# A nanobody against a Vibrio response regulator

A tyrosine stands at the start of a short, aromatic-rich strand in the target, a response regulator transcription factor from Vibrio. That strand and the helix before it form the site for a 123-residue nanobody. All structures and effects described here come from computation and remain unverified by experiment.

Target sequence: MKCLVVDDHPIVGAAVKSTIGQLPYISAVDSEPSAEKALQLATSQHYDLLVLDVDLGDSNGFDFLTRIRARGYRGKVLFLSADKNAIHADTAMKLNANGFVYKSESLETLGGAIESILQGYSYFKFPHKDQQRQLGKPLSTREKMVLDYLIQGKGNADIAEVLSLSAKTVSTYKARILKKYNANNIVELITMLK

Starting nanobody: QVQLVESGGGLVQAGGSLRLSCAASGRTFSELTIAWFRQAPGKEREFVAAVDEDGALVYADSVKGRFTISRDNAKNTVFLQMNSLKPEDTAVYYCAAGERPKRWYLSEEYFYWGQGTQVTVSS

The two are predicted to dock like this:
């Protein structure tokens, strides 16, 4: 099995590569801190597993996954996160990744997660159960539409025009979204999703 | 010693939903990994999902996106929400508990087992 590690911190990428390389069924591990170079590698070579940092500096691992799948990648995907952020874990699951773990996890935990993924299982680390309850309320269809445009950086007037709503109605949906994500403002919300 | 009791099984139409519960008693529930296994007639027992003491979740790929496992430590209970049920989900579902299993999908890692609850999905 061949693995590509994508983390914009070379020391972290090297440590992850060393850990993965010790697993008995891993024959090769490449580490690439540049998202653009990693995209070229994953397009030109065969990989069975991608290990993606959520935060890739000027981009993110979720975007990288979308881009590499558009180029035909169908292998396994494990996300690593420095933050214990349930929205990142939920996003990884909704993108049909095979796993999500924190960088703070032990080497044994990382190895066990990868072993499970390679055996046809999915491993997801979520924050404590009480934190999951804080994120448990689903968004309505209209709330999802508004959120999608907020993530794109659109203001209330633009969202109102696109969705044929009043600016007041858009503001009401924004308040509901913030409450359901337990975020204090849009900047905080977008940072949680970034 | 840990005792596990499953409930919530039954007959349901394809595309329907069921919620299974696994109530635990005895040892401190919060220190255990709790898993669901299932066994269809004439087949080997297979792993479905697990949740550990720290909130990590593991799913068989065949149920990912349709089934959701959760735990409530205050109630000493683990739930399996099963949506979009298919006839191939028909089985006896067993709750199992283990202490920090290394390979969560292996039944030999789990030392406490419930008696099972029948789930039948009609076409």
């Amino acid at each position: 099995m061949k693995c590509l590690v994508v983390d914009d911190h070379p020391i972290v990428g090297a440590a992850v590569k060393s850990t993965i390389g010790q697993l008995p069924y891993i024959s090769a591990v490449d580490s690439e801190p540049s998202a653009e170079k990693a995209l070229q590698l994953a397009t030109s070579q065969h990989y069975d597993l991608l290990v993606l940092d959520v935060d890739l500096g000027d981009s993110n691992g979720f975007d990288f996954l979308t881009r590499i799948r558009a180029r035909g990648y169908r292998g396994k995907v494990l996300f690593l996160s420095a933050d214990k952020n349930a929205i990142h874990a939920d996003t990884a699951m909704k993108l049909n990744a095979n796993g999500f773990v924190y960088k703070s996890e032990s080497l044994e935990t990382l190895g066990g997660a990868i072993e499970s993924i390679l055996q046809g299982y999915s491993y997801f680390k979520f924050p404590h159960k009480d934190q999951q309850r804080q994120l448990g309320k689903p968004l309505s269809t209209r709330e999802k539409m508004v959120l999608d445009y907020l993530i794109q950086g659109k203001g209330n007037a633009d969202i109102a025009e696109v969705l044929s709503l009043s600016a007041k109605t858009v503001s009401t949906y924004k308040a509901r979204i913030l409450k359901k994500y337990n975020a204090n403002n849009i900047v905080e919300l977008i940072t949680m999703l970034k | 010693q840990v005792q596990l009791v499953e409930s919530g099984g039954g007959l349901v139409q394809a595309g329907g939903s069921l919620r299974l519960s696994c109530a635990a008693s005895g040892r401190t529930f919060s220190e255990l990994t709790i898993a669901w296994f299932r066994q269809a007639p004439g087949k080997e027992r297979e792993f479905v999902a697990a949740v550990d003491e720290d909130g990590a979740l593991v799913y068989a790929d065949s149920v990912k996106g349709r089934f959701t496992i959760s735990r409530d430590n205050a109630k000493n209970t683990v739930f399996l929400q099963m949506n979009s049920l298919k006839p191939e989900d028909t089985a006896v579902y067993y709750c199992a508990a283990g202490e920090r299993p290394k390979r969560w999908y292996l039944s030999e890692e789990y030392f406490y087992w419930g008696q099972g609850t029948q789930v039948t999905v009609s076409s």

Numbering is sequential along each chain. The tyrosine is target Y121, and its strand continues through S122, Y123, F124, K125 and F126. Binder CDR2 lies alongside, with L57 and Y59 hydrogen bonding backbone to backbone with target F124 and S122. From the binder framework, F47 packs on target Y121, D61 forms a salt bridge with target K76, and K64 hydrogen bonds to target N96 and S122. Binder Y105, in CDR3, rests on target S116, Q119 and Y121.

Each variant is built on, and compared with, the best design so far, called the template.

## 1. E53L + L57V

E53L + L57V, both in CDR2, is predicted to strengthen binding. Position 53 has no steady contact before or after. V57 keeps the backbone bond to target F124 and packs on both F124 and F126, where leucine packed only on F126. Binder Y59 also gains contact with target M93. Valine favors strand conformations, which may help, but the two replacements are not tested separately. Both enter the template.

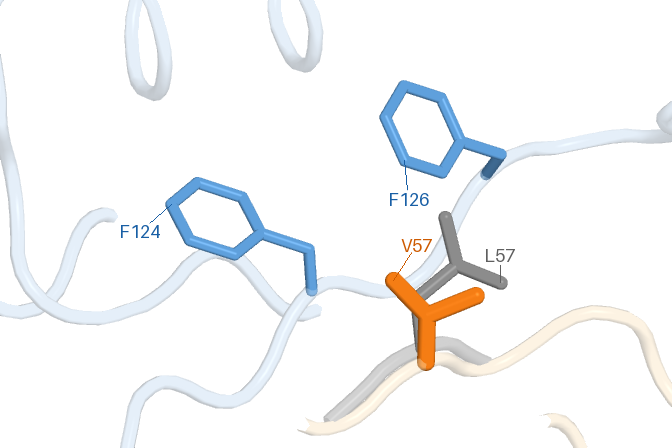
L57V beside target F124 and F126, with the old side chain in gray, the new one in orange and target residues in blue. Throughout, dashed lines are the polar contacts of just the one model drawn; the description keeps to bonds found in a majority of the models.

## 2. V57I + Y105N

With V57I + Y105N, the modelled interaction gets far weaker. The nanobody has no reliable placement, so new contacts cannot be read. Isoleucine enlarges the side chain against target F124 and F126, while asparagine removes the CDR3 ring that covered S116, Q119 and Y121. The latter is the bigger chemical change, though either could contribute.

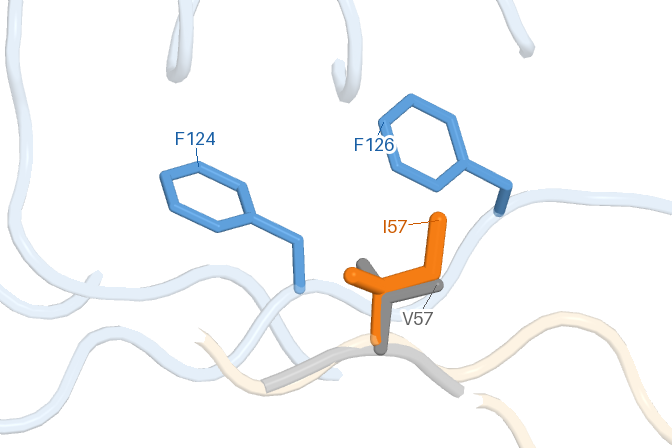
V57I with target F124 and F126.

## 3. A56G + V58N

A56G + V58N is expected to hurt greatly. Both CDR2 residues pack on target Y123 in the template, and the variant yields no dependable complex. Removing one nonpolar side chain and making the other polar plausibly leaves that ring without a hydrophobic partner.

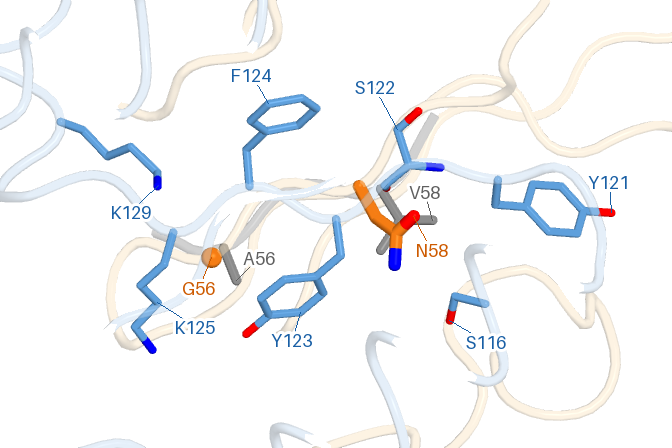
A56G + V58N with target S116, K129 and the strand from Y121 to K125.

## 4. Y105A

For Y105A alone, the predicted effect is strongly negative. Alanine still touches target Y121 but loses S116 and Q119, and binder Y59 loses target M93. A methyl group apparently cannot span helix and strand as the tyrosine does. The result also makes Y105N the likelier cause of the loss in variant 2.

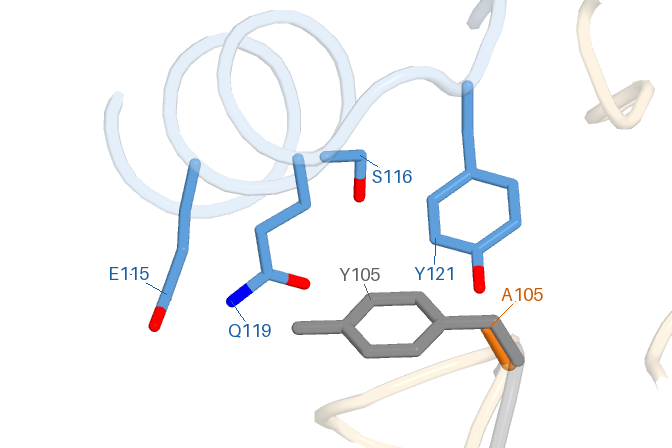
Y105A with target E115, S116, Q119 and Y121.

## 5. D54L + G55R

D54L + G55R is predicted to weaken binding. In the template, these CDR2 residues only graze the target around F124 to F126. In the variant the nanobody shifts: the L54 backbone bonds to target Q131, and R55 to the backbone of target K194. Binder E31 reaches target L139 and K144, and binder N73 bonds to the backbone of target L193. These contacts belong to a different, less favorable arrangement.

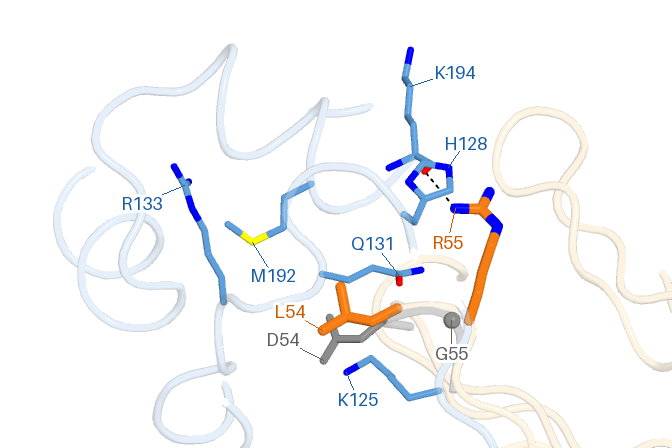
D54L + G55R, with the old binder laid onto the new pose, near target K125, H128, Q131, R133, M192 and K194.

## 6. A56G

A56G on its own leaves predicted binding essentially unchanged, and the template stays. Glycine only brushes target Y123, on which alanine packed. Binder W104 now packs on that ring, perhaps compensating, while binder D61 loses contact with target Y121. The alanine methyl appears dispensable, which points to V58N, alone or in combination, as the problem in variant 3.

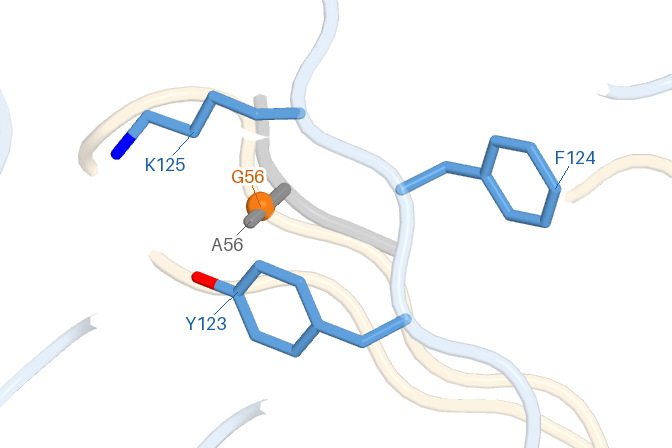
A56G with target Y123, F124 and K125.

## 7. V58I + Y105E

The modelled interaction gets much weaker with V58I + Y105E. I58 packs on target Y123 as valine did, and binder W104 joins it. E105 retains target Y121 but loses S116 and Q119. This resembles the alanine result and suggests that position 105 is responsible; a negative charge near target E115 may add to the cost.

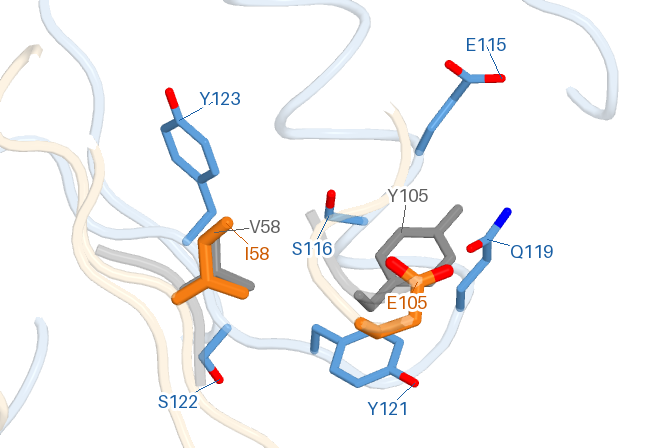
V58I + Y105E with target E115, S116, Q119 and Y121 to Y123.

## 8. Y59W + Y105L

Y59W + Y105L has a large negative predicted effect. In CDR2, W59 keeps the backbone bond to target S122 and extends its packing from M93 to S122 and F124. However, binder V57 stops packing on target F124, and binder K64 loses its bond to target N96. L105 touches only target Y121, so the helix contacts from this position again disappear.

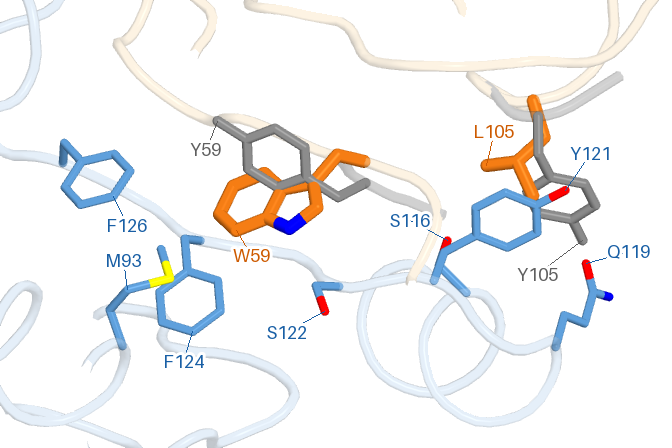
Y59W + Y105L with target M93, S116, Q119, Y121, S122, F124 and F126.

## 9. Y59W + R103I

Y59W + R103I is expected neither to help nor to hurt, and is not carried forward. W59 covers target M93, S122, F124, L135 and G136, while CDR3 position 103 stays at the fringe of target E115. Binder V57 loses its packing on target F124, D61 its contact with Y121, and K64 its bond to S122. The larger ring seems to trade existing contacts for new ones. Its tolerance here implicates Y105L in variant 8.

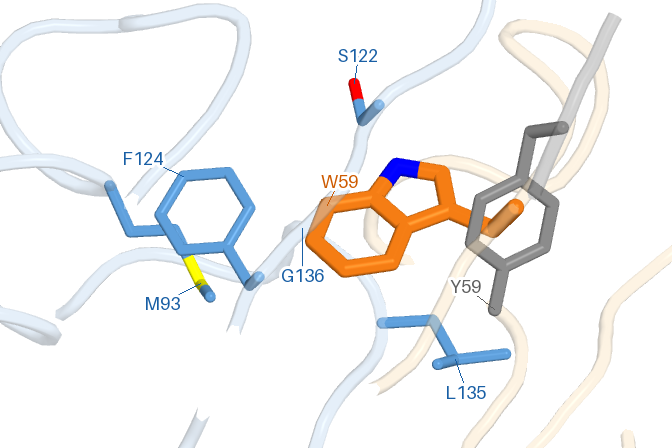
Y59W with target M93, S122, F124, L135 and G136.

## 10. G55N

The modelled interaction gets stronger with G55N. Glycine hardly met the target, whereas asparagine packs on target F126 and bonds to it backbone to backbone, extending the CDR2 pairing along the strand. Asparagine suits tight turns and may hold this one in a useful shape. Although binder D61 loses its contacts with target G120 and Y121, the variant becomes the template.

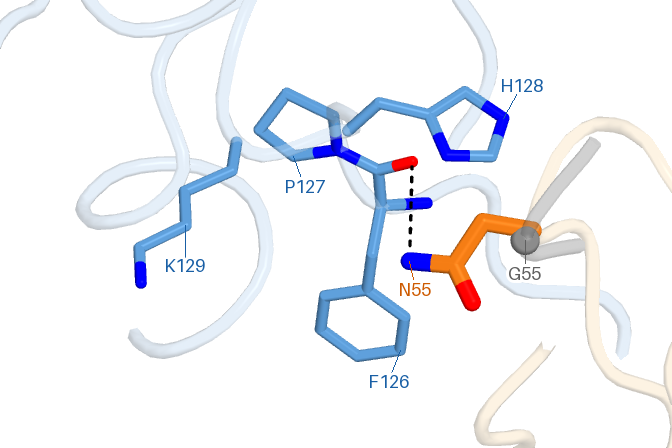
G55N with target F126, P127, H128 and K129.

## 11. N55D

N55D is expected to hurt. Aspartate loses both the backbone bond and the packing with target F126, and forms no salt bridge with nearby target K129. The two side chains are nearly the same shape, so the difference probably lies in the added charge, next to binder D54, or in the loss of the amide's hydrogen bond donor.

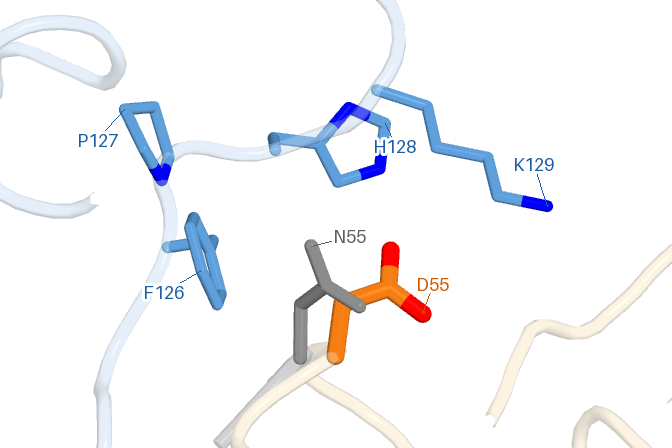
N55D with target F126, P127, H128 and K129.

## 12. D54Y + N55L

For D54Y + N55L, the predicted effect is negative. The backbone at position 54 still bonds to target K125, and L55 keeps the backbone bond to F126, but its packing moves from F126 to H128. Keeping those bonds is evidently not enough. The cost could come from the lost amide, the lost negative charge near target K125, or both.

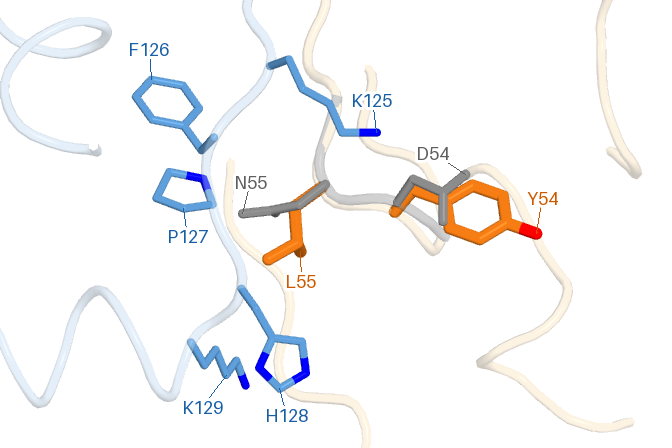
D54Y + N55L with target K125 to K129.

## 13. Y105L

Y105L by itself is predicted to weaken binding sharply. In the current template, the tyrosine packs on target Q119 and Y121; leucine keeps only Y121. Hydrophobicity alone therefore seems insufficient, and the reach and flat face of the aromatic ring are the likely requirements.

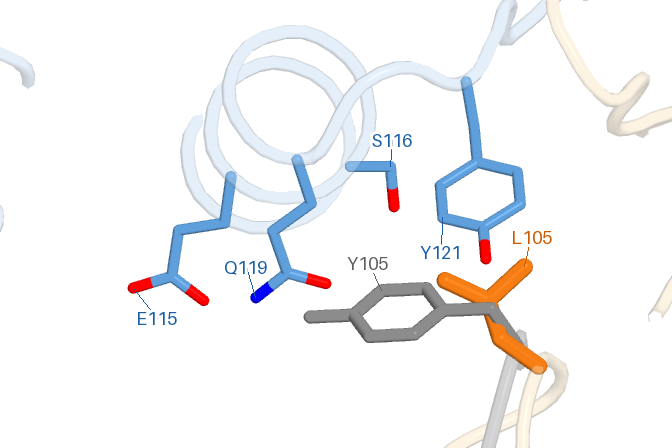
Y105L with target E115, S116, Q119 and Y121.

## 14. W104L

W104L makes no clear difference to the modelled interaction, so the template is kept. The CDR3 tryptophan only skims target Y123, and leucine makes no lasting contact. Binder V57 also loses its packing on target F124. Unlike its neighbor Y105, this aromatic residue appears to contribute little.

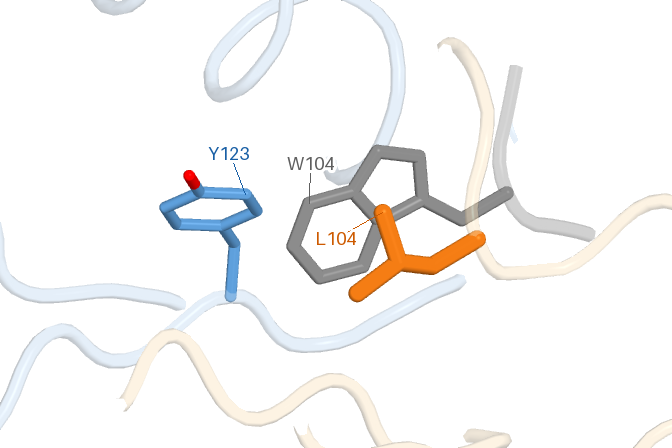
W104L with target Y123.

## 15. V58L + W104M

V58L + W104M is expected to help. L58 packs on target Y121 and Y123, as valine does in the template, while M104 settles on Y123, which tryptophan scarcely reached. A flexible methionine can adapt to an aromatic ring, and leucine may fill the adjoining space better, but their contributions cannot be separated. Both join the template.

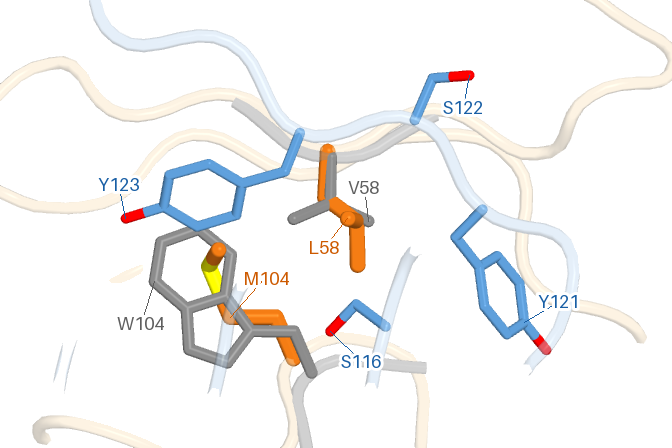
V58L + W104M with target S116, Y121, S122 and Y123.

## 16. D54S + A56L

With D54S + A56L, the modelled interaction gets weaker. S54 hydrogen bonds to target K125 in place of the aspartate's backbone bond, and L56 packs on K125 as well as Y123. Binder M104, however, loses target Y123. Leucine may crowd the methionine away, and removing the negative charge near the lysine may also matter.

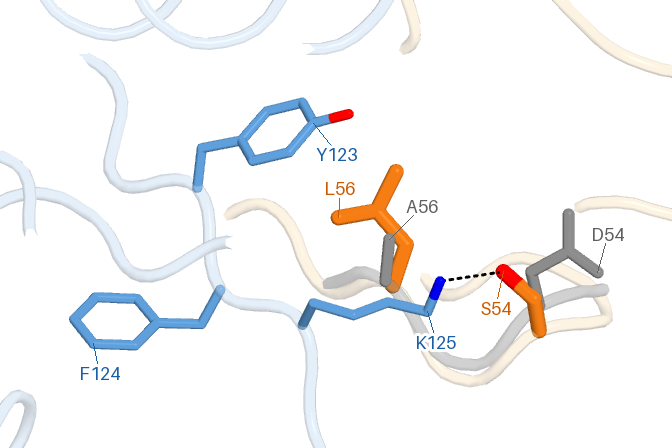
D54S + A56L with target Y123, F124 and K125.

## The final design

The best design is variant 15, which carries E53L + G55N + L57V + V58L + W104M. It is predicted to bind far more strongly than the starting nanobody, with a confidently modelled interface.

Final nanobody: QVQLVESGGGLVQAGGSLRLSCAASGRTFSELTIAWFRQAPGKEREFVAAVDLDNAVLYADSVKGRFTISRDNAKNTVFLQMNSLKPEDTAVYYCAAGERPKRMYLSEEYFYWGQGTQVTVSS

In this complex, binder N55 also hydrogen bonds to the backbone of target F126 and P127, and binder R103 forms a salt bridge with target E115. Binder D61 again contacts target G120 and Y121.

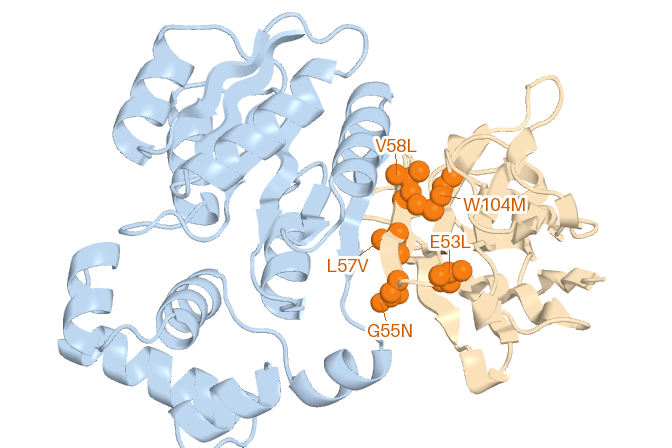
The final complex, with the target in pale blue, the binder in pale orange and side chains that differ from the start as orange spheres.

## What this target wants from a binder

The predictions favor a CDR2 that pairs with the target strand, with backbone bonds from binder positions 55, 57 and 59 to target F126, F124 and S122. The preferred side chains are a neutral asparagine at 55, a compact valine at 57 against target F124 and F126, and an aromatic ring at 59 against target M93, where tryptophan offers no evident advantage over tyrosine.

The target's two strand tyrosines call for close packing. Binder Y105, spanning target Y121 and the adjacent helix, is the clearest requirement. Nonpolar L58 and M104, with a small residue at 56, suit target Y123. Framework F47, D61 and K64 support the interface, although they are never varied.

The predictions argue most strongly against giving up the ring at binder position 105, and also against aspartate at 55. A polar residue at 58, a bulky one at 56 and the loss of D54 look unfavorable too, but that evidence comes only from paired replacements.